Engineer: The target is a phage tail assembly chaperone-like domain-containing protein from Gammaproteobacteria.

Target sequence: MLLDDVNESQITLRFSDFSEVRKAREPLLKEADDLINMAGDNDVNTDLFRHYRQELRDITSTYNNPEDVVWPQKPSLPQASA

Starting antibody Fv, numbered sequentially along each chain: VH: QITLKESGPTLVKPTQTLTLTCTFSGFSLSSYLMNASWIRQPPGKALEWLASIFSFDKTPNNPSLKSRLTVTKDTSKNQVVLTMTNMDPVDTATYYCARAIYSGGEPAAFGVWGQGTLVTVSS VL: DIQMTQSPSSLSTSVGDRVTITCRASQGIDDDLAWYQQKPGKAPKLLIYAASSLHSGVASRFSGSGSGTDFTFTISSLQPEDVATYFCQQHYGIQRTFGQGTKLEIK

Predicted starting complex, target first:
Amino acid sequence: MLLDDVNESQITLRFSDFSEVRKAREPLLKEADDLINMAGDNDVNTDLFRHYRQELRDITSTYNNPEDVVWPQKPSLPQASA
Amino acid sequence: QITLKESGPTLVKPTQTLTLTCTFSGFSLSSYLMNASWIRQPPGKALEWLASIFSFDKTPNNPSLKSRLTVTKDTSKNQVVLTMTNMDPVDTATYYCARAIYSGGEPAAFGVWGQGTLVTVSS
Amino acid sequence: DIQMTQSPSSLSTSVGDRVTITCRASQGIDDDLAWYQQKPGKAPKLLIYAASSLHSGVASRFSGSGSGTDFTFTISSLQPEDVATYFCQQHYGIQRTFGQGTKLEIK
Repeated sequence: MLLDDVNESQITLRFSDFSEVRKAREPLLKEADDLINMAGDNDVNTDLFRHYRQELRDITSTYNNPEDVVWPQKPSLPQASA
Repeated sequence: QITLKESGPTLVKPTQTLTLTCTFSGFSLSSYLMNASWIRQPPGKALEWLASIFSFDKTPNNPSLKSRLTVTKDTSKNQVVLTMTNMDPVDTATYYCARAIYSGGEPAAFGVWGQGTLVTVSS
Repeated sequence: DIQMTQSPSSLSTSVGDRVTITCRASQGIDDDLAWYQQKPGKAPKLLIYAASSLHSGVASRFSGSGSGTDFTFTISSLQPEDVATYFCQQHYGIQRTFGQGTKLEIK
């Protein structure tokens, strides 16, 4: 894990190799699977969450260097309102 | 069955811009499983990866050629397009488009290839 | 980037012989290595990925092994249709790199 030189109130994490990226991705993939299952259980279209999961899967092939990785934004389930 | 076919000019003059098109059949480029890559092979030499495109906005490319390469997709035509600027005789090669298979969820080796198109760069 | 070095550069052998081709990576690439067959005027054909996984529809006489930096590709019993150039390729990093190839001929 690499730390950028930032002021004391801000820390940015960067990876030194793709094995660290893959390790950091594991809990995100697990959460993505959970989101897909919850969307299906609530009759919400799963396509958005499956796209997010695929972006995570492709992450090691879409950045030239591990330190350049920017995680995709996790989509939200619709709130029960209305 | 997924098939890929390259099309474009076979002769280009030095300094001109090369535009090649890869047409997919049997697979939709609107799929979140979409990936495509351009690879070239100079006569009698090793294959060289040029660039890739995925279902989202990322288009990684070979750093040695970065400023010369643009890859785009047109999902309505099911096509991926390579643009390569400032062509030189050393760029003479067979140009392939290919699709990576997935292993352990990640893109891996290239399992589907187009037939290739020879592009000759000469005066 | 990751350099791939194949050995030998060419090989001439007899039908029915066992063929072995090696590939060495300039750094560790886990098991992220593929082998391709390419015949003159044709696109490469994927034979093996992830060092030892046989691609769908590929004959069982083809096999691969290795991890880290040293990899081996084997044809258990050479057939006439196996005359081709064989390439290794790493799929560990984004910058996919290929070996220079091994030209296989029949005596």

Analyst: All structures and binding effects here are computed estimates, untested by experiment.

Engineer: Does heavy Pro107→Trp, in CDR-H3, make the association with the target less stable?

Analyst: Yes, it is predicted to be less stable. The proline rests against target Asp58 and Ser61. Tryptophan may be too large for that spot, but this design has no reliable pose to show it. The starting design remains the reference.

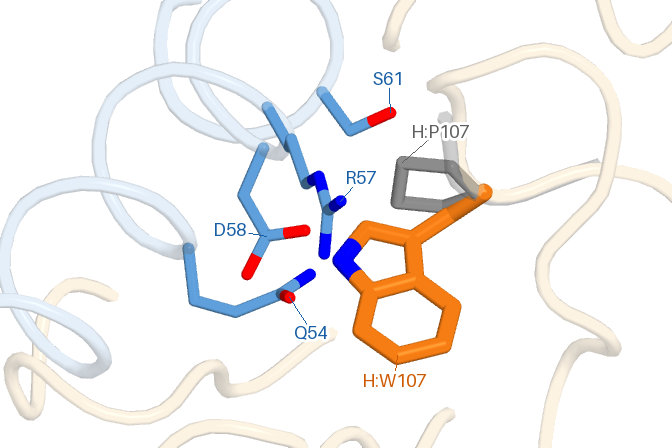
Heavy Pro107→Trp is overlaid on the reference pose, with the old side chain gray, the new one orange, and target Gln54, Arg57, Asp58 and Ser61 blue. Here and below, any dashes link polar atoms that lie close in one sampled model; the discussion ignores those that don't recur across predictions.

Engineer: What would you expect from heavy Phe54→Asp/Asn61→His, in CDR-H2?

Analyst: Expect weaker binding, likely. Heavy Phe54 covers target Asp58, Ser61 and Thr62, while heavy Asn61 grazes target Asn64. An aspartate could repel target Asp58, but the new pose is uncertain and neither substitution is isolated.

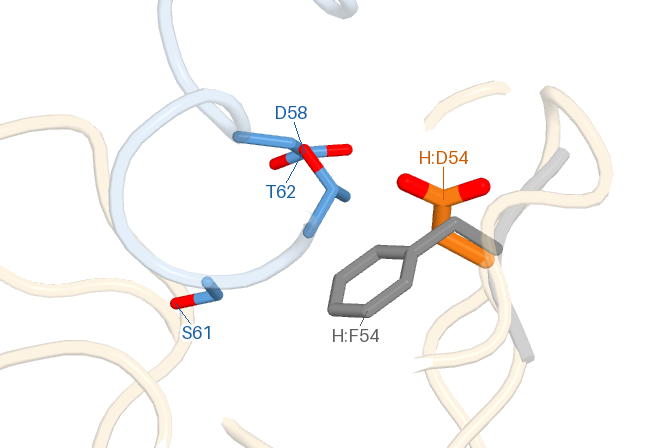
Heavy Phe54→Asp is overlaid on the reference pose beside target Asp58, Ser61 and Thr62.

Engineer: Tell me what light Ile94→Ala, in CDR-L3, does to affinity.

Analyst: It raises predicted affinity greatly, and this design becomes the reference. Isoleucine lies against target Ser61, Tyr63 and Asn64. Alanine contacts target Ser61, Thr62 and Tyr63 and forms a backbone-to-backbone hydrogen bond with Thr60. Elsewhere, light Asp30 bonds to target Ser19, light Asp32 forms a salt bridge with target Arg22, and light Tyr92 bonds to the target's Phe18 backbone. The smaller side chain probably lets the light chain settle closer.

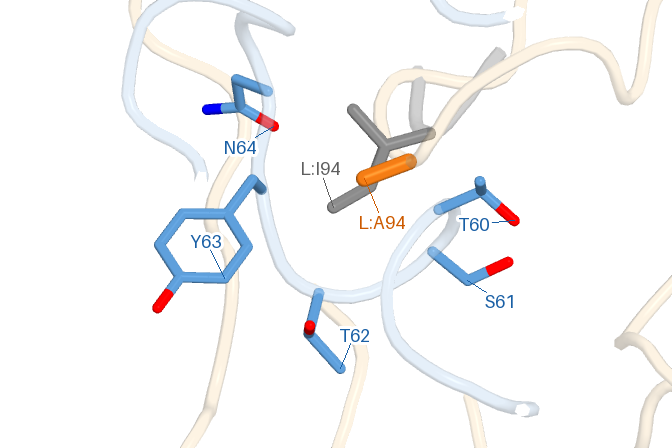
Light Ile94→Ala is shown with target Thr60 through Asn64.

Engineer: Explain briefly how heavy Tyr32→Pro/Pro107→Ile changes binding.

Analyst: It erodes predicted binding. In CDR-H1, tyrosine meets target Arg50, His51 and Gln54, whereas proline reaches only His51. Heavy Ile107 keeps target Ser61 but loses Asp58. Although light Gln95 gains contact with target Asn64, both substituted sites cover less surface, and either could be responsible.

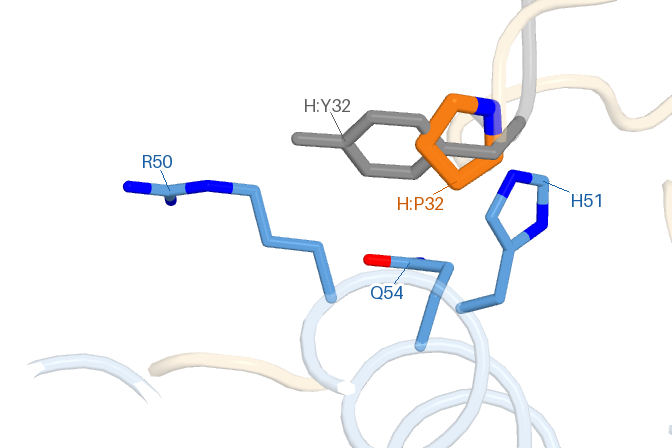
Heavy Tyr32→Pro appears beside target Arg50, His51 and Gln54.

Engineer: Does light Tyr92→Lys, in CDR-L3, destabilize the association?

Analyst: Yes, the modeled association becomes less stable. Tyrosine leans on target Phe18 and hydrogen-bonds to its backbone and to Ser19. Lysine keeps the backbone bond to target Arg22 but trades the rest for a salt bridge with Asp17. That seems a poor exchange, perhaps because it also puts a positive charge near the arginine.

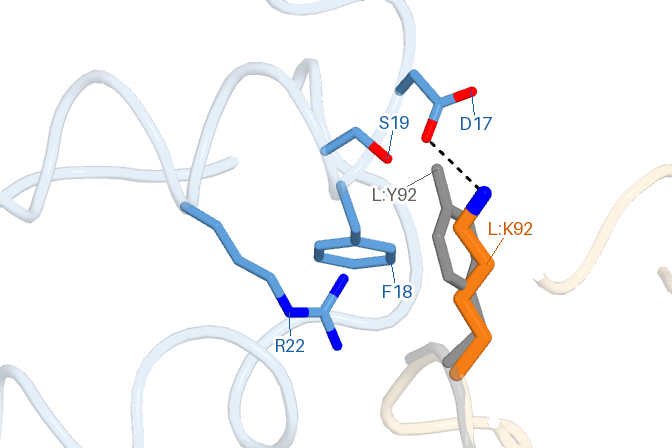
Light Tyr92→Lys is shown with target Asp17, Phe18, Ser19 and Arg22.

Engineer: What would you expect with light Ala94→Val?

Analyst: Expect weaker binding, probably. Valine touches target Phe18, Ser61, Tyr63 and Asn64, but the backbone bond to Thr60 goes. Light Asp30 also loses target Ser19, and light Tyr92 loses target Phe18. Even a modest branched side chain appears to hold the loop away.

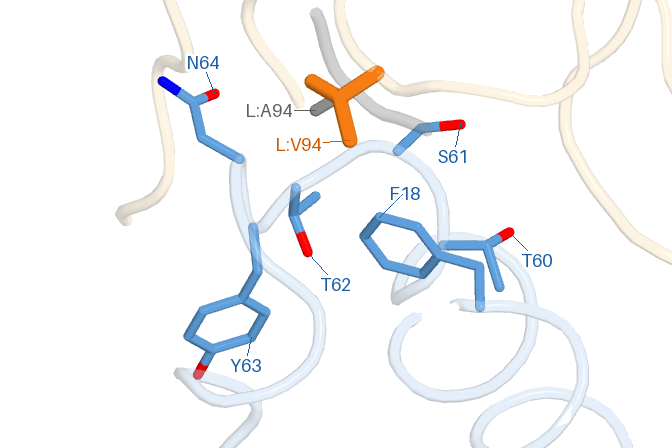
Light Ala94→Val appears with target Phe18 and Thr60 through Asn64.

Engineer: Tell me what heavy Tyr32→Pro/Glu106→Ala does to affinity.

Analyst: It lowers predicted affinity sharply. In CDR-H3, heavy Glu106 forms salt bridges with target Arg22 and Arg25 and a hydrogen bond with Thr60, none of which alanine keeps. The proline loses target Arg50, and light Arg96 loses its bond to target Ser61. Removing the charge is a plausible main cause, though the proline may contribute.

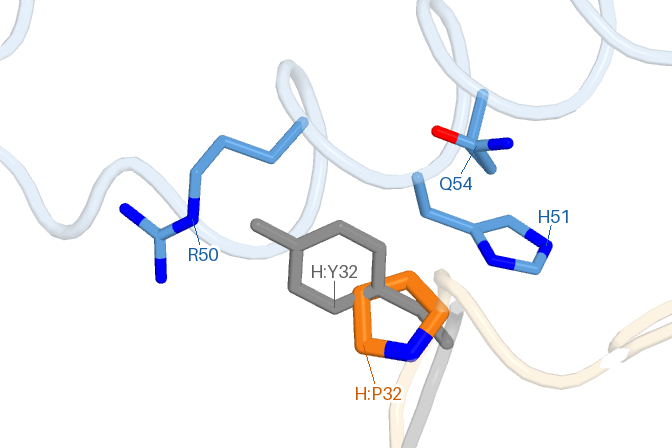
Heavy Tyr32→Pro is drawn against target Arg50, His51 and Gln54.

Engineer: How does heavy Leu33→Asp/Gly105→Asn change binding?

Analyst: It boosts predicted binding, and both substitutions enter the reference. In CDR-H1, aspartate gives up most of leucine's contact with target Gln54. In CDR-H3, glycine only brushes target Arg57, while asparagine bonds to it through the backbone and reaches target Leu29. Heavy Tyr102 now lies against that arginine too, and heavy Gly104 adds a backbone bond to it. This closer fit may explain the gain, but the two effects cannot be separated.

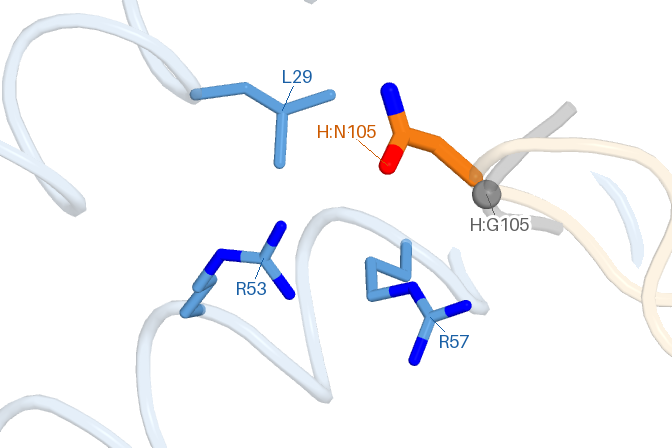
Heavy Gly105→Asn is shown with target Leu29, Arg53 and Arg57.

Engineer: Does heavy Phe54→Leu/light Arg96→Tyr make the association less stable?

Analyst: No, computed stability is about the same, so the reference stands. Leucine covers target Asp58, Ser61 and Thr62 as phenylalanine does, and the CDR-L3 tyrosine preserves arginine's hydrogen bond to target Ser61. Other shifts may cancel: heavy Asn35 gains a bond to target Asp58, while heavy Glu106 loses its bond to target Thr60.

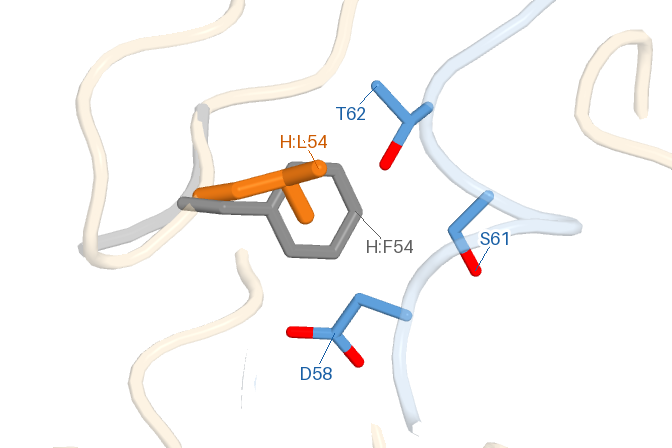
Heavy Phe54→Leu appears beside target Asp58, Ser61 and Thr62.

Engineer: What would you expect from light Gln95→Asn, in CDR-L3?

Analyst: Expect roughly unchanged binding. Either amide only skims target Asn64, so shortening it probably costs little. The reference keeps glutamine.

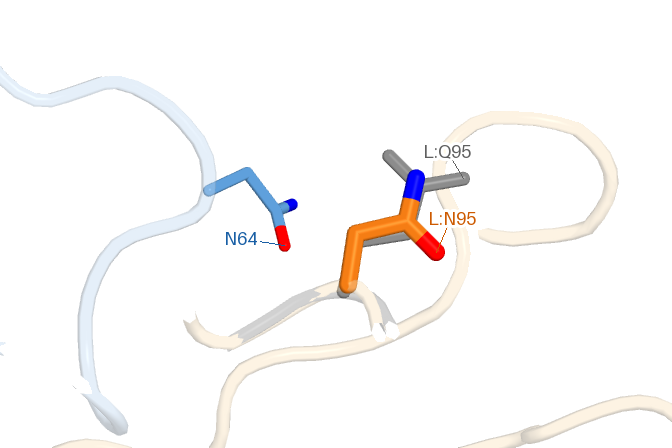
Light Gln95→Asn is shown beside target Asn64.

Engineer: Tell me what light Tyr92→Glu/Gly93→Leu does to affinity.

Analyst: It leaves predicted affinity about level and is not carried forward. Glutamate drops tyrosine's contacts with target Phe18 and Ser19 but forms a salt bridge with Arg22. Leucine settles on target Phe18, which glycine hardly reaches. These gains may offset the losses, which include the bonds from light Asp30 to target Ser19 and light Ala94 to target Thr60.

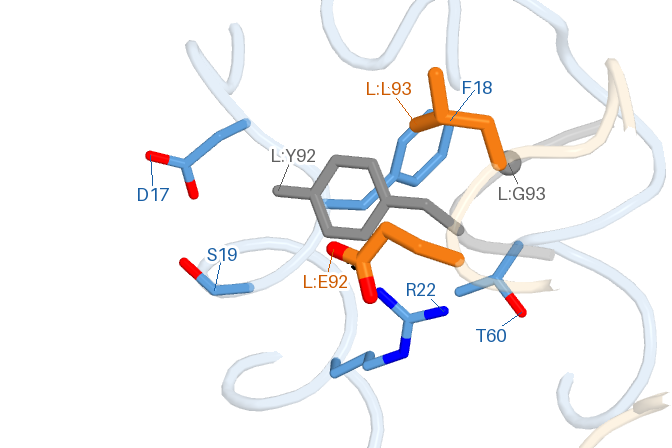
Light Tyr92→Glu/Gly93→Leu is drawn with target Phe18, Ser19, Arg22 and Thr60.

Engineer: Explain briefly how heavy Phe56→Tyr/light Ala94→Tyr changes binding.

Analyst: It erodes modeled binding severely. In CDR-H2, either ring contacts target Glu55, Asp58 and Thr62. Light Tyr94 shifts toward target Asn64 and loses the Thr60 backbone bond. Heavy Asn61 also loses its bond to target Asn64, and heavy Pro107 leaves target Ser61. Bulk at light 94 is the likelier cause, given isoleucine and valine there, though this pair cannot prove it.

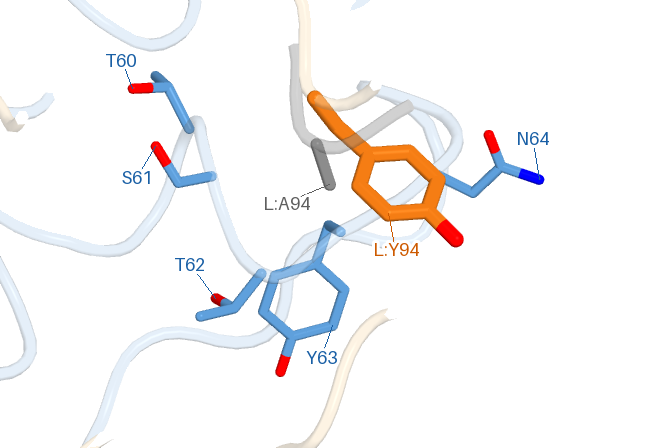
Light Ala94→Tyr is shown with target Thr60 through Asn64.

Engineer: Does heavy Phe56→Ser destabilize the association?

Analyst: No, it is predicted to become more stable, making this the reference. Serine keeps target Glu55 but gives up Asp58 and Thr62. Light Gln95 gains contact with target Asn64, while other contacts lapse, including light Arg96's bond to target Ser61. The contacts do not explain the gain, though a small polar group may suit this acidic patch.

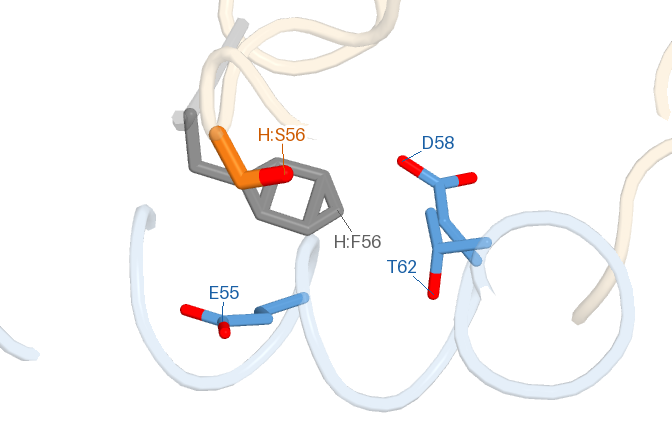
Heavy Phe56→Ser appears with target Glu55, Asp58 and Thr62.

Engineer: What would you expect with heavy Tyr32→Phe?

Analyst: Expect much the same binding. The ring still rests on target Asp47, Arg50 and His51, so the lost hydrogen bond to Asp47 seems to matter little. The reference keeps tyrosine.

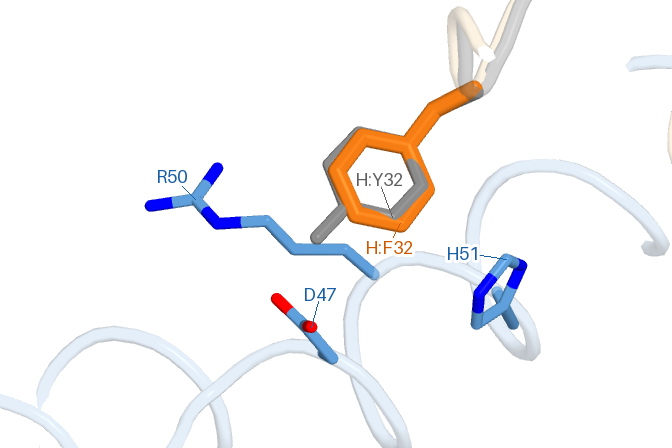
Heavy Tyr32→Phe is shown with target Asp47, Arg50 and His51.

Engineer: And what does heavy Tyr32→Asn do to affinity?

Analyst: It leaves computed affinity essentially unchanged, and the reference stays. Asparagine replaces the ring's contacts with a hydrogen bond to the target's Arg50 backbone and contact with Gln54, while light Arg96 regains target Ser61. An aromatic ring appears optional here.

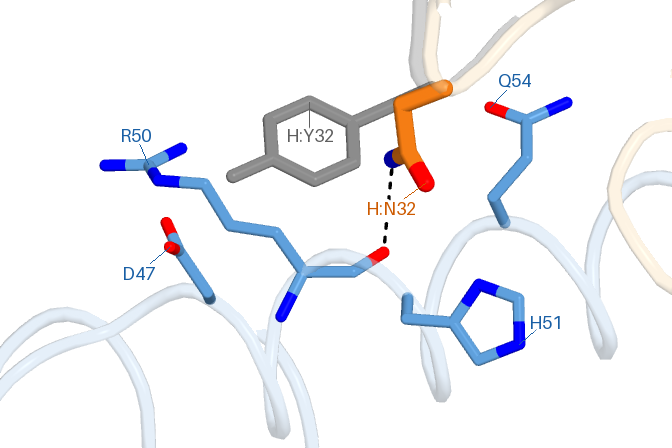
Heavy Tyr32→Asn is drawn with target Asp47, Arg50, His51 and Gln54.

Engineer: How does heavy Glu106→Asp/light Gln95→Asn change binding?

Analyst: It leaves predicted binding about as is, so neither is kept. Aspartate retains the salt bridges to target Arg22 and Arg25 and the bond to Thr60, suggesting that charge matters more than length. Light Asn95 draws back from target Asn64. Nearby, light Asp30 pairs with target Arg22, while light Tyr92 releases target Ser19.

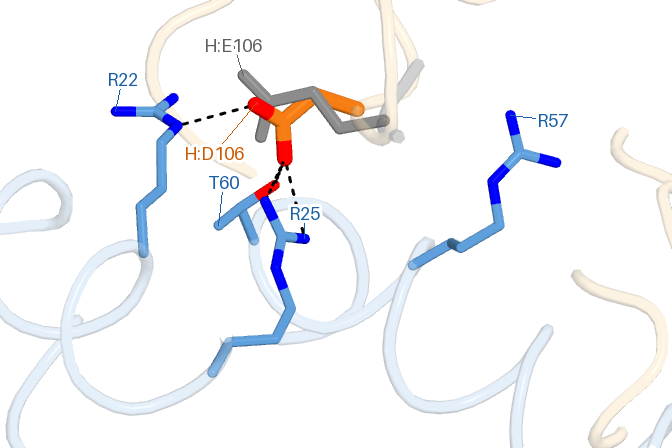
Heavy Glu106→Asp appears with target Arg22, Arg25, Arg57 and Thr60.

Engineer: Does heavy Pro60→Trp, in CDR-H2, make the association less stable?

Analyst: Yes, predicted stability falls. Proline touches target Thr62, and tryptophan adds Tyr63, but heavy Lys58 loses that same tyrosine. Heavy Asn105 also loses its backbone bond to target Arg57, and heavy Pro107 leaves target Ser61. The large ring may unsettle the surrounding fit.

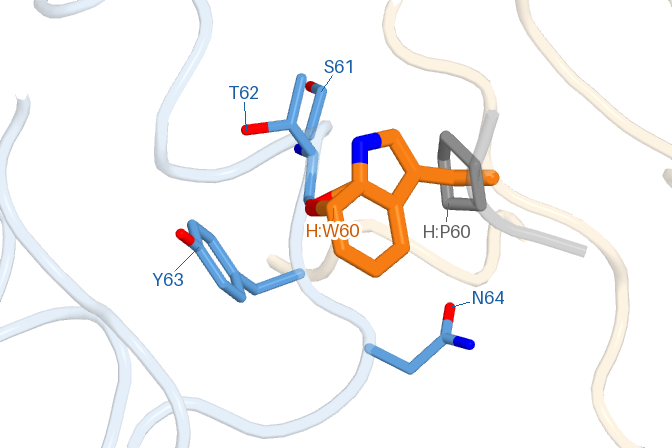
Heavy Pro60→Trp is shown with target Ser61 through Asn64.

Engineer: Which design is best overall?

Analyst: The one carrying heavy Leu33→Asp/Phe56→Ser/Gly105→Asn and light Ile94→Ala. It is predicted to bind far better than the start, with a confidently modeled interface.

Its sequence: VH: QITLKESGPTLVKPTQTLTLTCTFSGFSLSSYDMNASWIRQPPGKALEWLASIFSSDKTPNNPSLKSRLTVTKDTSKNQVVLTMTNMDPVDTATYYCARAIYSGNEPAAFGVWGQGTLVTVSS VL: DIQMTQSPSSLSTSVGDRVTITCRASQGIDDDLAWYQQKPGKAPKLLIYAASSLHSGVASRFSGSGSGTDFTFTISSLQPEDVATYFCQQHYGAQRTFGQGTKLEIK

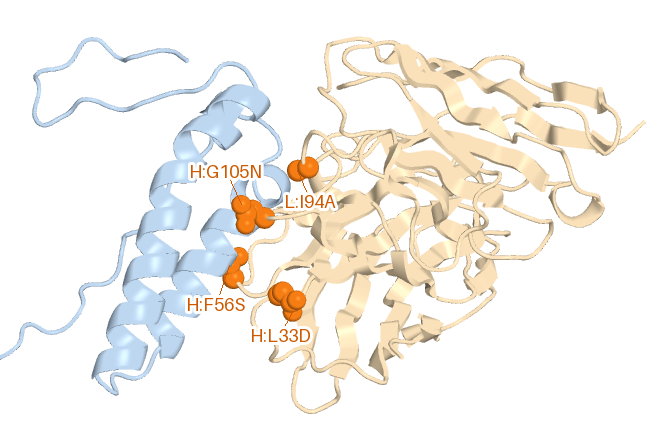
The whole complex shows the target in pale blue and the binder in pale orange, with side chains that differ from the start as orange spheres.

Engineer: What does this target want from a binder?

Analyst: The predictions favor a small residue, alanine, at light 94 beside target Thr60 and Ser61, and an acid at heavy 106 facing target Arg22 and Arg25. Light Asp32 also pairs with target Arg22, while light Tyr92 covers target Phe18 and Ser19. The CDR-H3 backbone holds target Arg57 when heavy Asn105 and Asp33 come together. Along target Asp58, Ser61 and Thr62, the models favor nonpolar contact from heavy Phe54, or possibly leucine there, and from heavy Pro60 and Pro107. Serine is preferred to phenylalanine at heavy 56, and heavy 32 accepts tyrosine, phenylalanine or asparagine.

The predictions argue against branched or bulky residues at light 94, lysine at light 92, and tryptophan at heavy 60 or 107. Proline at heavy 32, aspartate at heavy 54 and alanine at heavy 106 also look unfavorable, though that evidence comes only from paired substitutions.